The target is the UPF0225 protein SAMN02745181_3375.

Target sequence: MEENEAPREEESQEENNQERVLRIRLRTECPCGSGKAYVDCCRDYHTGKRAPETAEQLMRSRYTAYFFRLADYLVGTQHPDTRPRGIREELEQTMPDMMWRSLKILSTSKGQKADNKGKVEFVATLHHEGKLLQHHEKSRFKKLKGKWKYLDAKG

Starting binder sequence: DEERLKELIKEFLEQIREFFKDNPFNIETIVEAYVIYYAFAKENKMSYEEQSEVLKELPKFLKEVKKKQ

Predicted structure:
Amino acid sequence: MEENEAPREEESQEENNQERVLRIRLRTECPCGSGKAYVDCCRDYHTGKRAPETAEQLMRSRYTAYFFRLADYLVGTQHPDTRPRGIREELEQTMPDMMWRSLKILSTSKGQKADNKGKVEFVATLHHEGKLLQHHEKSRFKKLKGKWKYLDAKG
Amino acid sequence: DEERLKELIKEFLEQIREFFKDNPFNIETIVEAYVIYYAFAKENKMSYEEQSEVLKELPKFLKEVKKKQ
Repeated sequence: MEENEAPREEESQEENNQERVLRIRLRTECPCGSGKAYVDCCRDYHTGKRAPETAEQLMRSRYTAYFFRLADYLVGTQHPDTRPRGIREELEQTMPDMMWRSLKILSTSKGQKADNKGKVEFVATLHHEGKLLQHHEKSRFKKLKGKWKYLDAKG
Repeated sequence: DEERLKELIKEFLEQIREFFKDNPFNIETIVEAYVIYYAFAKENKMSYEEQSEVLKELPKFLKEVKKKQ
């Protein structure tokens, strides 16, 4: 297929643009920065087909949920001991004003498949109110009934 | 400008509306709506301010789609 070549009839260009959009959609790189397509990375965690096996996988899936504004996933993956009342409404009010740009994992401590606790240190960048900002966090994670949950930023 | 922004929002939301005519409302299609947004922003070479304003409309529209399912 040759659409990469600057197609140039009005009708032909419209069809090639639609094909290009569909191909991007099917192969959209996961926003978490893993290098995998979303469908091969965070999608199964978001749909519930699989659970994250490590704290890092959970952290990446939560970042991607912020990127796609999946508030229910963020609420469900936060540990009940640290989940504020009204968190879903708060997320829905605040997430639209944030345009997340990138995520970089700096380090991890425990949080592997066999562990019950873990920490992940990361930097994420975002645009908010016309400014490019960095969010640096050391996040704590803990298993609840065998599933990783986010605790807080007190790592 | 303001008139261009109104046209961008209108055109974008029409694409999302057309998408949901043929697709159910679920996590995968919510994600796809955001992917459509990013492709739309790129195709129209939108400024940062245009991107921010158009993107804010998507969650509002998705709430309306959810209410109608």

All structures and binding effects described here are computed estimates, which only experiments could confirm.

## Design 1: position 52

The first design has methionine in place of the binder's Ser52, which grazes the target's Met99. This mutant is expected to bind less avidly than the starting design. Met52 packs against the target's Asp97 and Met99, but the binder shifts and its Pro59 leaves the target's Pro96. The longer side chain may fit only by displacing its helix.

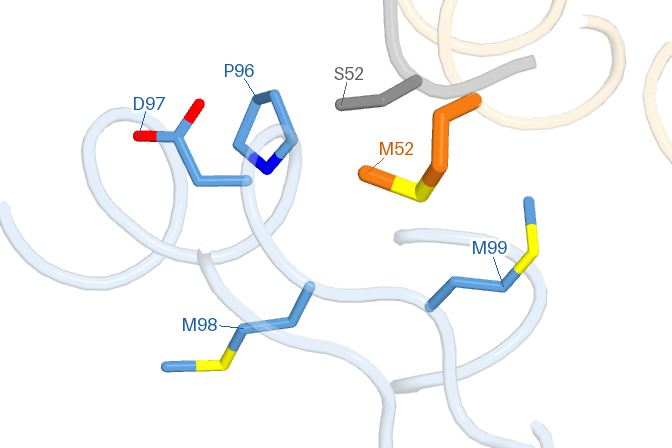
Methionine in place of Ser52 near the target's Asp97 and Met99, with the old side chain gray, the new one orange and target residues blue. In every panel, a dashed line is a polar contact in that particular model; only those that persist from model to model count as bonds in the text.

## Design 2: positions 28 and 39

Tyrosine in place of the binder's Glu28, which forms a salt bridge with the target's Arg43, is paired with glycine in place of Ala39, which has no steady contact. The predicted binding outlook is negative. In a shifted pose, Tyr28 packs on the target's Thr47, and Gly39 brushes its Ile24 and Thr28. Either the lost charge or glycine's poor helix propensity could be responsible.

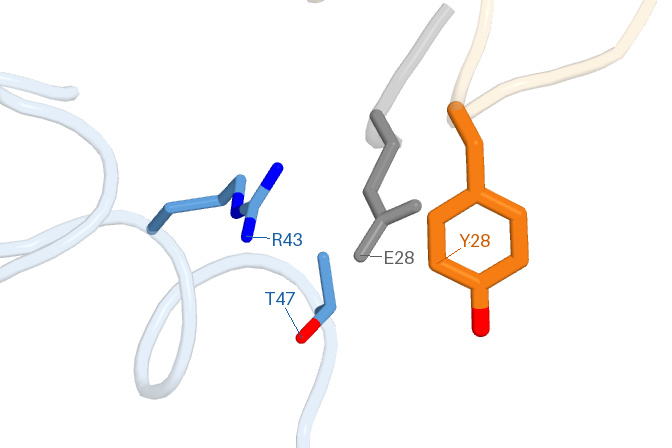
Tyrosine in place of Glu28, with the target's Arg43 and Thr47.

## Design 3: position 66

Here tryptophan stands in place of the binder's Lys66, which lies near the like charge of the target's Arg88. The variant is predicted to perform worse than the best design so far. The pose shifts and Trp66 finds no steady partner, so relieving the repulsion apparently brings no net benefit.

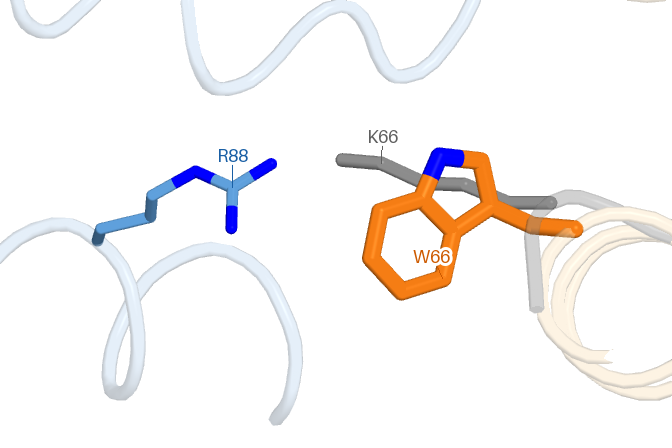
Tryptophan in place of Lys66, with the target's Arg88.

## Design 4: positions 27 and 48

The binder's Ile27 packs on the target's His46 and Thr47, and its Tyr48 on Met99, His127 and Gly130. Given phenylalanine in place of Ile27 and leucine in place of Tyr48, it is predicted to bind far worse. The pose shifts, with Phe27 adding the target's Leu70 and Leu48 retaining only His127. Losing the broad tyrosine ring is a plausible cause, though neither mutation is isolated.

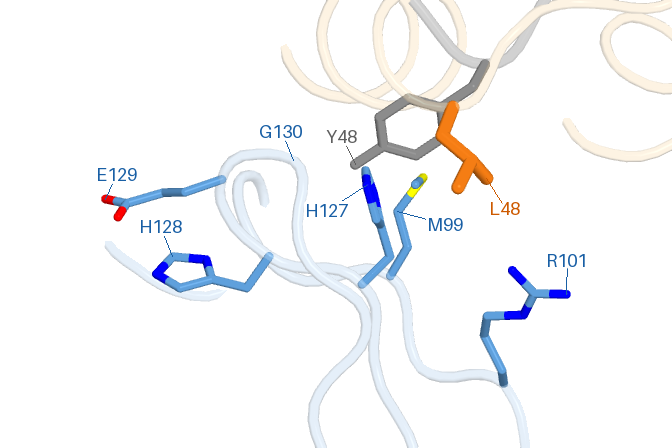
Leucine in place of Tyr48, with the target's Met99, His127 and Gly130.

## Design 5: positions 32 and 34

This design combines histidine in place of the binder's Glu32, salt-bridged to the target's Arg25, with phenylalanine in place of Tyr34, packed on the target's Phe68 and Arg69. The pair weakens predicted binding. Phe34 keeps those neighbours and adds Leu70, but His32 has no steady contact, and the shifted binder also loses its bridge to the target's Arg43. Weaker charge pairing may be the cost.

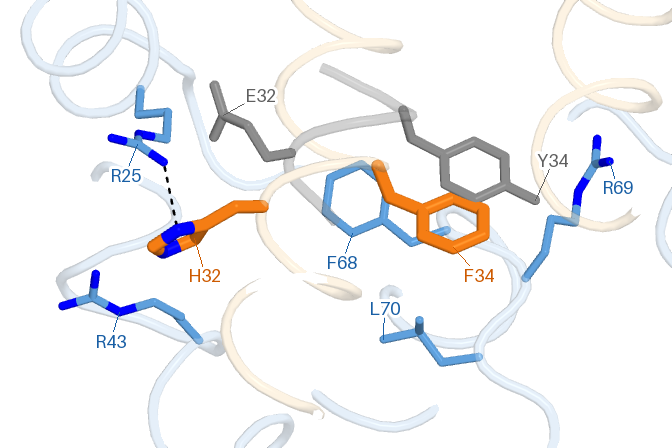
Histidine in place of Glu32 and phenylalanine in place of Tyr34, with the target's Arg25, Phe68 and Arg69.

## Design 6: position 27

Next comes glutamate in place of the binder's Ile27, the residue resting on the target's His46 and Thr47. The mutant is expected to bind about as well as the best design so far and is not retained. Glu27 makes no steady contact, but the shifted binder sets Phe19 against the target's Val21, and Val35 against its Tyr38 and Phe68, perhaps offsetting the loss.

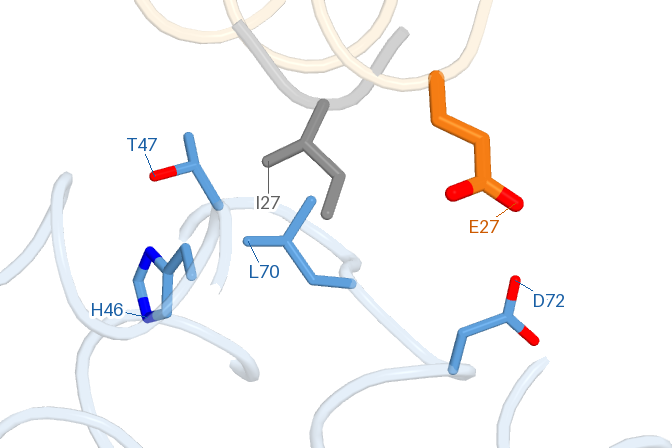
Glutamate in place of Ile27, with the target's His46 and Thr47.

## Design 7: positions 28 and 38

Serine in place of the binder's Glu28, partner of the target's Arg43, accompanies arginine in place of the binder's Tyr38, which packs on the target's Phe67. The computed outlook for binding is strongly negative. The pose shifts, Ser28 only skims the target's Leu26 and Arg43, and Arg38 remains on Phe67. Removing an acid while adding a base probably suits this arginine-rich surface poorly.

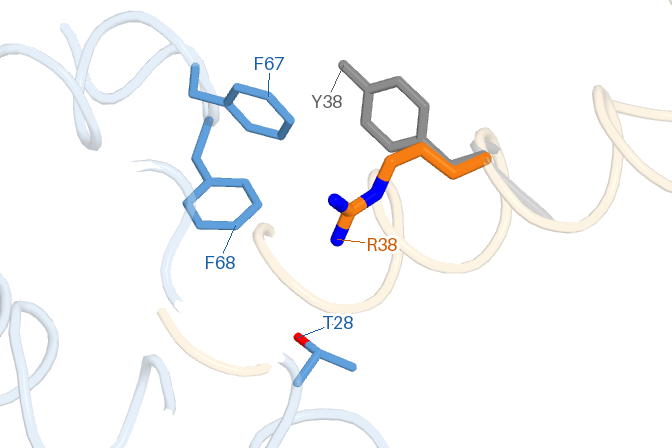
Arginine in place of the binder's Tyr38, with the target's Thr28, Phe67 and Phe68, and the old binder laid onto the new pose.

## Design 8: position 63

The mutation is asparagine in place of the binder's Lys63, which only just reaches the target's Glu92. In the prediction, the variant performs on par with the best design so far, which stands. Asn63 has no steady contact, suggesting that this position contributes little here.

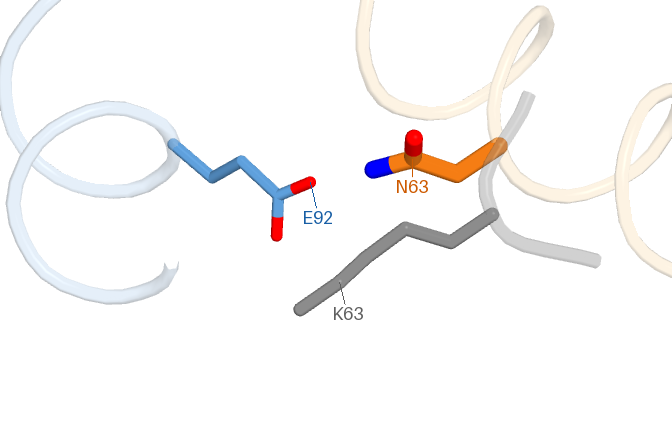
Asparagine in place of Lys63, with the target's Glu92.

## Design 9: position 31

The binder's Val31 packs against the target's Tyr38 and Phe68. With alanine in place of Val31, the binder is predicted to bind worse. Ala31 still touches both rings, and a shift brings the binder's Val35 onto Phe68, but a lone methyl group probably fills the space less well.

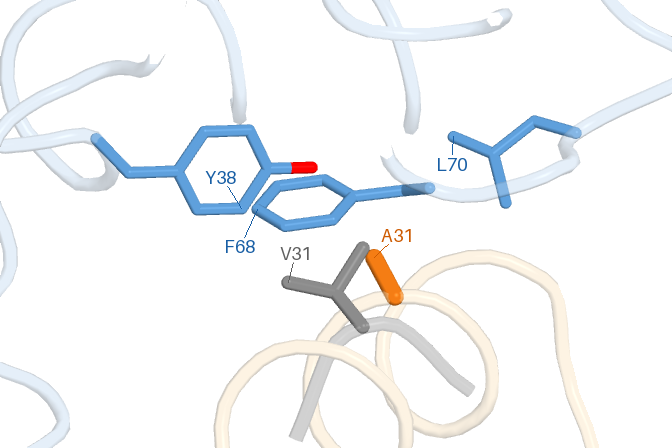
Alanine in place of Val31, with the target's Tyr38 and Phe68.

## Design 10: positions 28 and 31

Leucine in place of the binder's Glu28, bridged to the target's Arg43, joins alanine in place of Val31, which meets the target's Tyr38 and Phe68. Together they greatly weaken predicted binding. Ala31 keeps its neighbours, while Leu28 packs on Arg43 without pairing with its charge. Since alanine alone costs less, the missing salt bridge probably adds to the penalty.

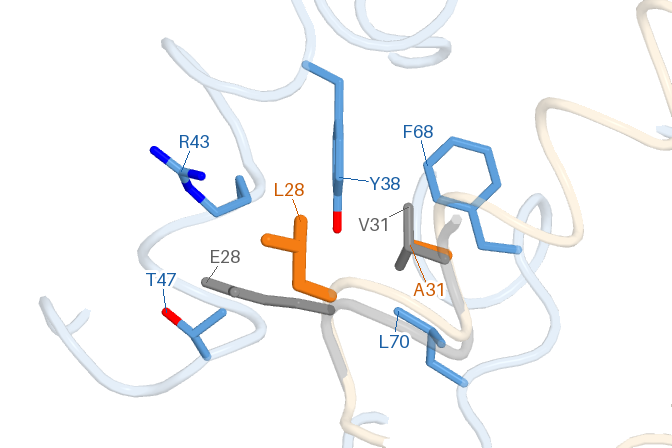
Leucine in place of Glu28 and alanine in place of Val31, with the target's Tyr38, Arg43 and Phe68.

## Design 11: positions 28 and 51

This design has aspartate in place of the binder's Glu28, paired with the target's Arg43, and arginine in place of Gln51, which grazes the target's Met99. It is expected to bind more avidly than the best design so far, and both mutations are carried forward. Asp28 preserves the salt bridge, and Arg51 likewise only grazes Met99. These contacts do not explain the gain, and neither mutation can be credited alone.

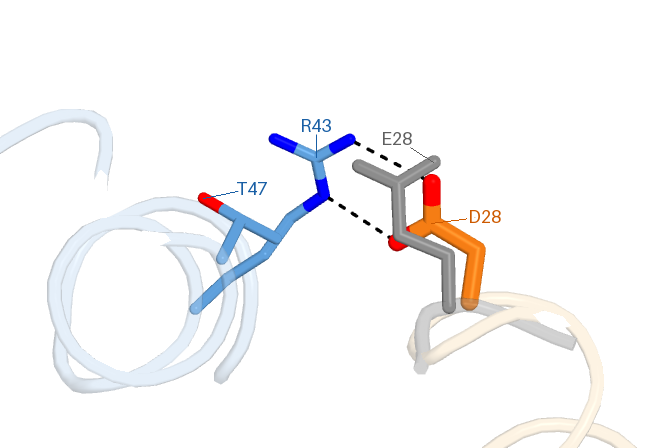
Aspartate in place of Glu28, with the target's Arg43 and Thr47.

## Design 12: position 27

For methionine in place of the binder's Ile27, now packed on the target's Thr47, the predicted outlook is strongly negative. Met27 scarcely reaches the target's His46, and the shifted binder loses Val31's contact with the target's Phe68 and a salt bridge from Lys63 to the target's Glu92. Because glutamate was tolerated here earlier, the particular rearrangement may matter more than the lost isoleucine.

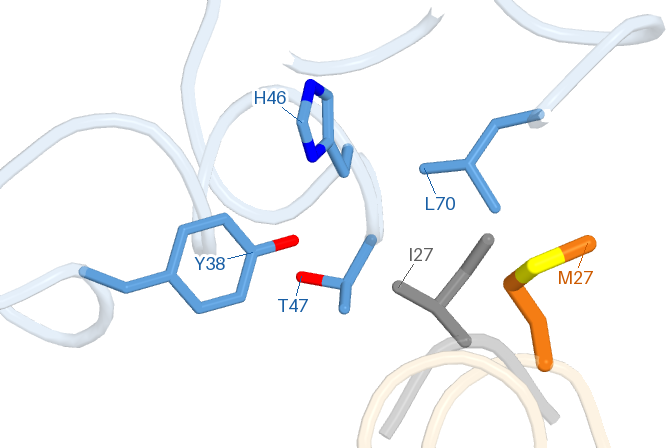
Methionine in place of Ile27, with the target's His46 and Thr47.

## Design 13: position 31

Alanine in place of the binder's Val31, still against the target's Tyr38 and Phe68, is now tested on the updated sequence. The variant is predicted to perform far worse than the best design so far. Ala31 keeps only Tyr38, and the binder's Tyr48 slides from the target's Met99, His127 and Gly130 onto Arg101. Valine's bulk may help seat the whole binder.

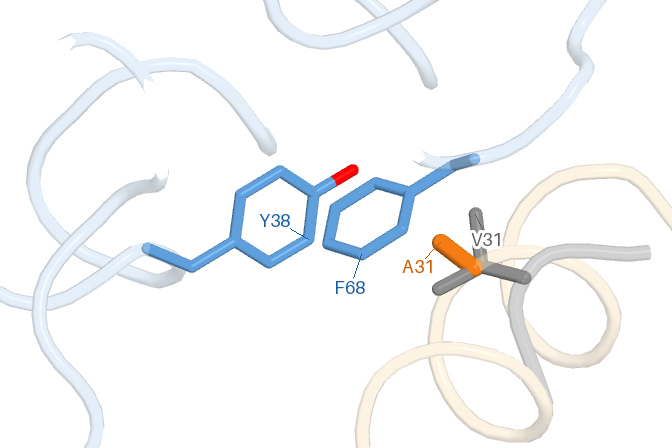
Alanine in place of Val31, with the target's Tyr38 and Phe68.

## Design 14: positions 30 and 48

The binder's Ile30 brushes the target's Phe68 and Leu70, while its Tyr48 packs on Met99, His127 and Gly130 and hydrogen-bonds to the Gly130 backbone. Given leucine in place of Ile30 and lysine in place of Tyr48, it is expected to bind far worse. Leu30 packs on Leu70, but Lys48 retains only His127. As in design 4, the missing tyrosine is suspect, though again not isolated.

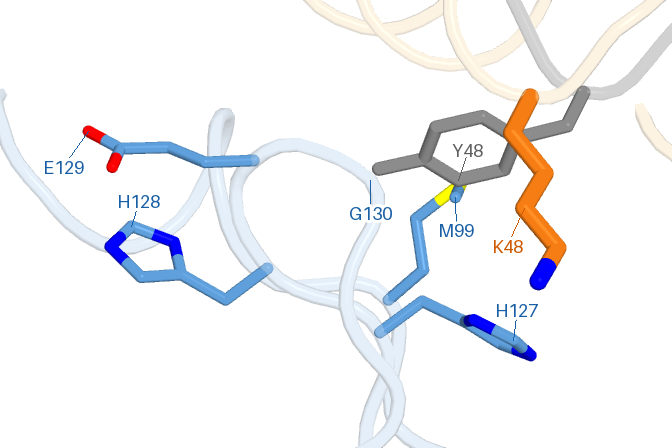
Lysine in place of Tyr48, with the target's Met99, His127 and Gly130.

## Design 15: position 32

Aspartate in place of the binder's Glu32, which now merely packs on the target's Arg25, strengthens predicted binding and is carried forward. Asp32 forms salt bridges with the target's Arg25 and Arg43. As the pose shifts, the binder's Asp28 gains a backbone hydrogen bond to Arg43, although its Tyr48 leaves the target's Met99 and Gly130. The shorter acid seems better placed to engage both arginines.

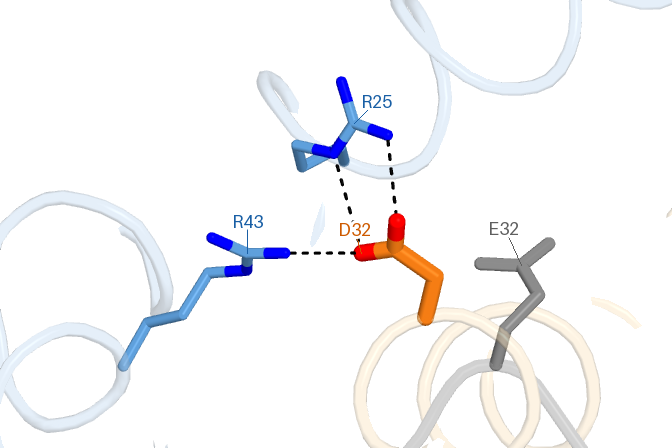
Aspartate in place of Glu32, with the target's Arg25 and Arg43.

## Design 16: position 55

Here tyrosine stands in place of the binder's Leu55, which packs on the target's Arg69. The mutant is expected to bind much less avidly than the best design so far. Tyr55 packs on the target's Arg69 and Pro96 and hydrogen-bonds to the Arg69 backbone, while the binder's Ser52 loses the target's Met99. The ring may be too bulky, but the contacts hardly explain so large a decline.

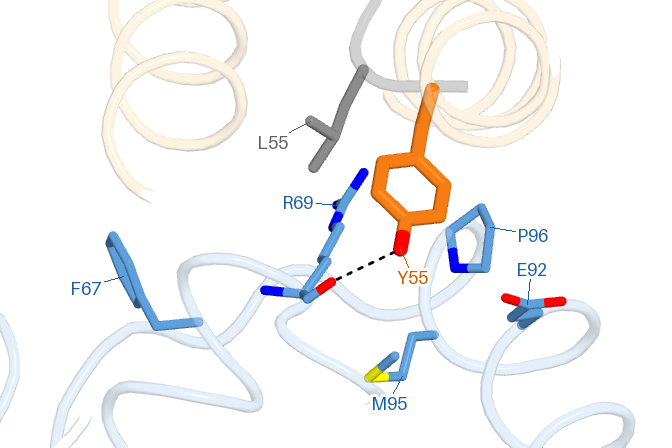
Tyrosine in place of Leu55, with the target's Arg69 and Pro96.

## Design 17: position 59

This design has aspartate in place of the binder's Pro59, which at this stage has no steady contact. The predicted binding outlook is positive, and the mutation is carried forward. Asp59 forms a salt bridge with the target's Arg69, while the binder's Val31 and Tyr38 gain the target's Leu70 and Pro31, respectively. The charge pair probably helps, as may removing a proline from a helix.

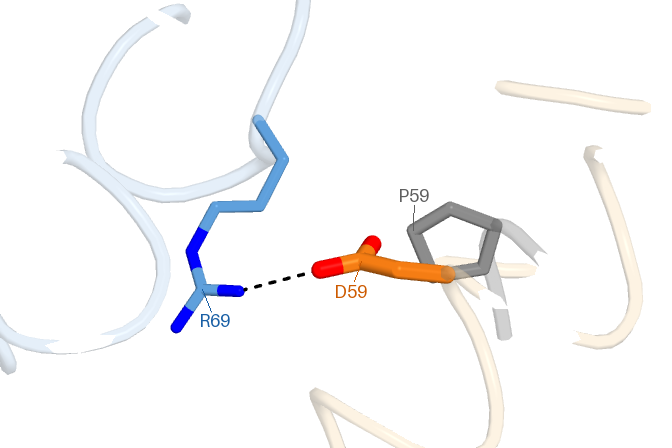
Aspartate in place of Pro59, with the target's Arg69.

## Design 18: position 37

With methionine in place of the binder's Tyr37, which lightly touches the target's Met99, the variant is predicted to perform worse than the best design so far. Met37 has no steady contact, and although some packing is gained elsewhere, the binder's Val31 and Tyr38 lose the target's Arg43 and Pro31, respectively. The ring may support the interface indirectly.

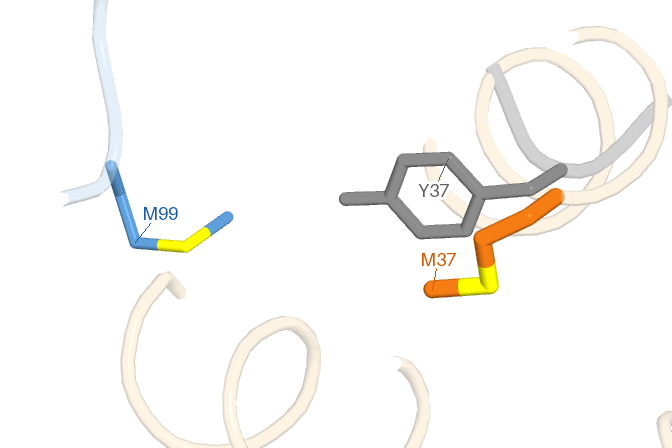
Methionine in place of Tyr37, with the target's Met99.

## Design 19: position 55

The binder's Leu55 now packs on the target's Arg69 and Met99. If given glutamate in place of Leu55, the binder is predicted to bind worse. Glu55 forms a salt bridge with Arg69 but gives up Met99. With the binder's Asp59 already paired to that arginine, another acid may be worth less than leucine's nonpolar fit.

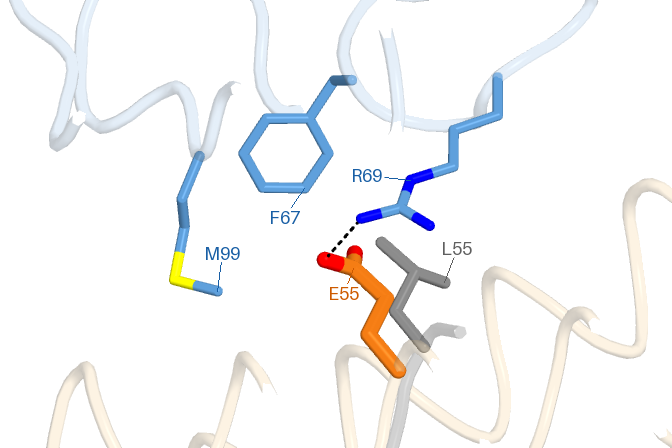
Glutamate in place of Leu55, with the target's Arg69 and Met99.

## The resulting binder

The best design overall is design 17, which carries Asp28, Asp32, Arg51 and Asp59. It is predicted to bind far better than the starting design, and its interface is modelled with confidence.

Final binder sequence: DEERLKELIKEFLEQIREFFKDNPFNIDTIVDAYVIYYAFAKENKMSYEERSEVLKELDKFLKEVKKKQ

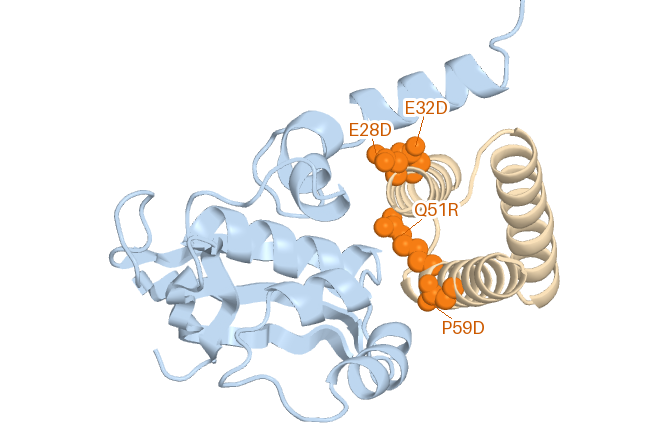
The final complex, with the target pale blue, the binder pale orange and side chains that differ from the start as orange spheres.

The predictions favor a binder that meets the target's arginines with short, well-placed acids: Asp28 against Arg43, Asp32 against Arg25 and Arg43, and Asp59 against Arg69. They also favor a nonpolar centre, in which the binder's Val31, Tyr34, Val35 and Tyr38 cover the target's Tyr38 and its Phe67 to Leu70 stretch. On the binder's third helix, a medium-sized hydrophobic side chain suits position 55, against the target's Arg69 and Met99. Tyrosine appears preferable at position 48, beside the target's His127, though that evidence comes only from paired mutations.

The predictions argue against removing the binder's acids at positions 28 and 32, shrinking Val31, replacing Leu55 with a ring or an acid, and placing methionine at 27, 37 or 52 or tryptophan at 66. An added contact or salt bridge is not enough in itself, and seems to help only where it preserves the surrounding fit.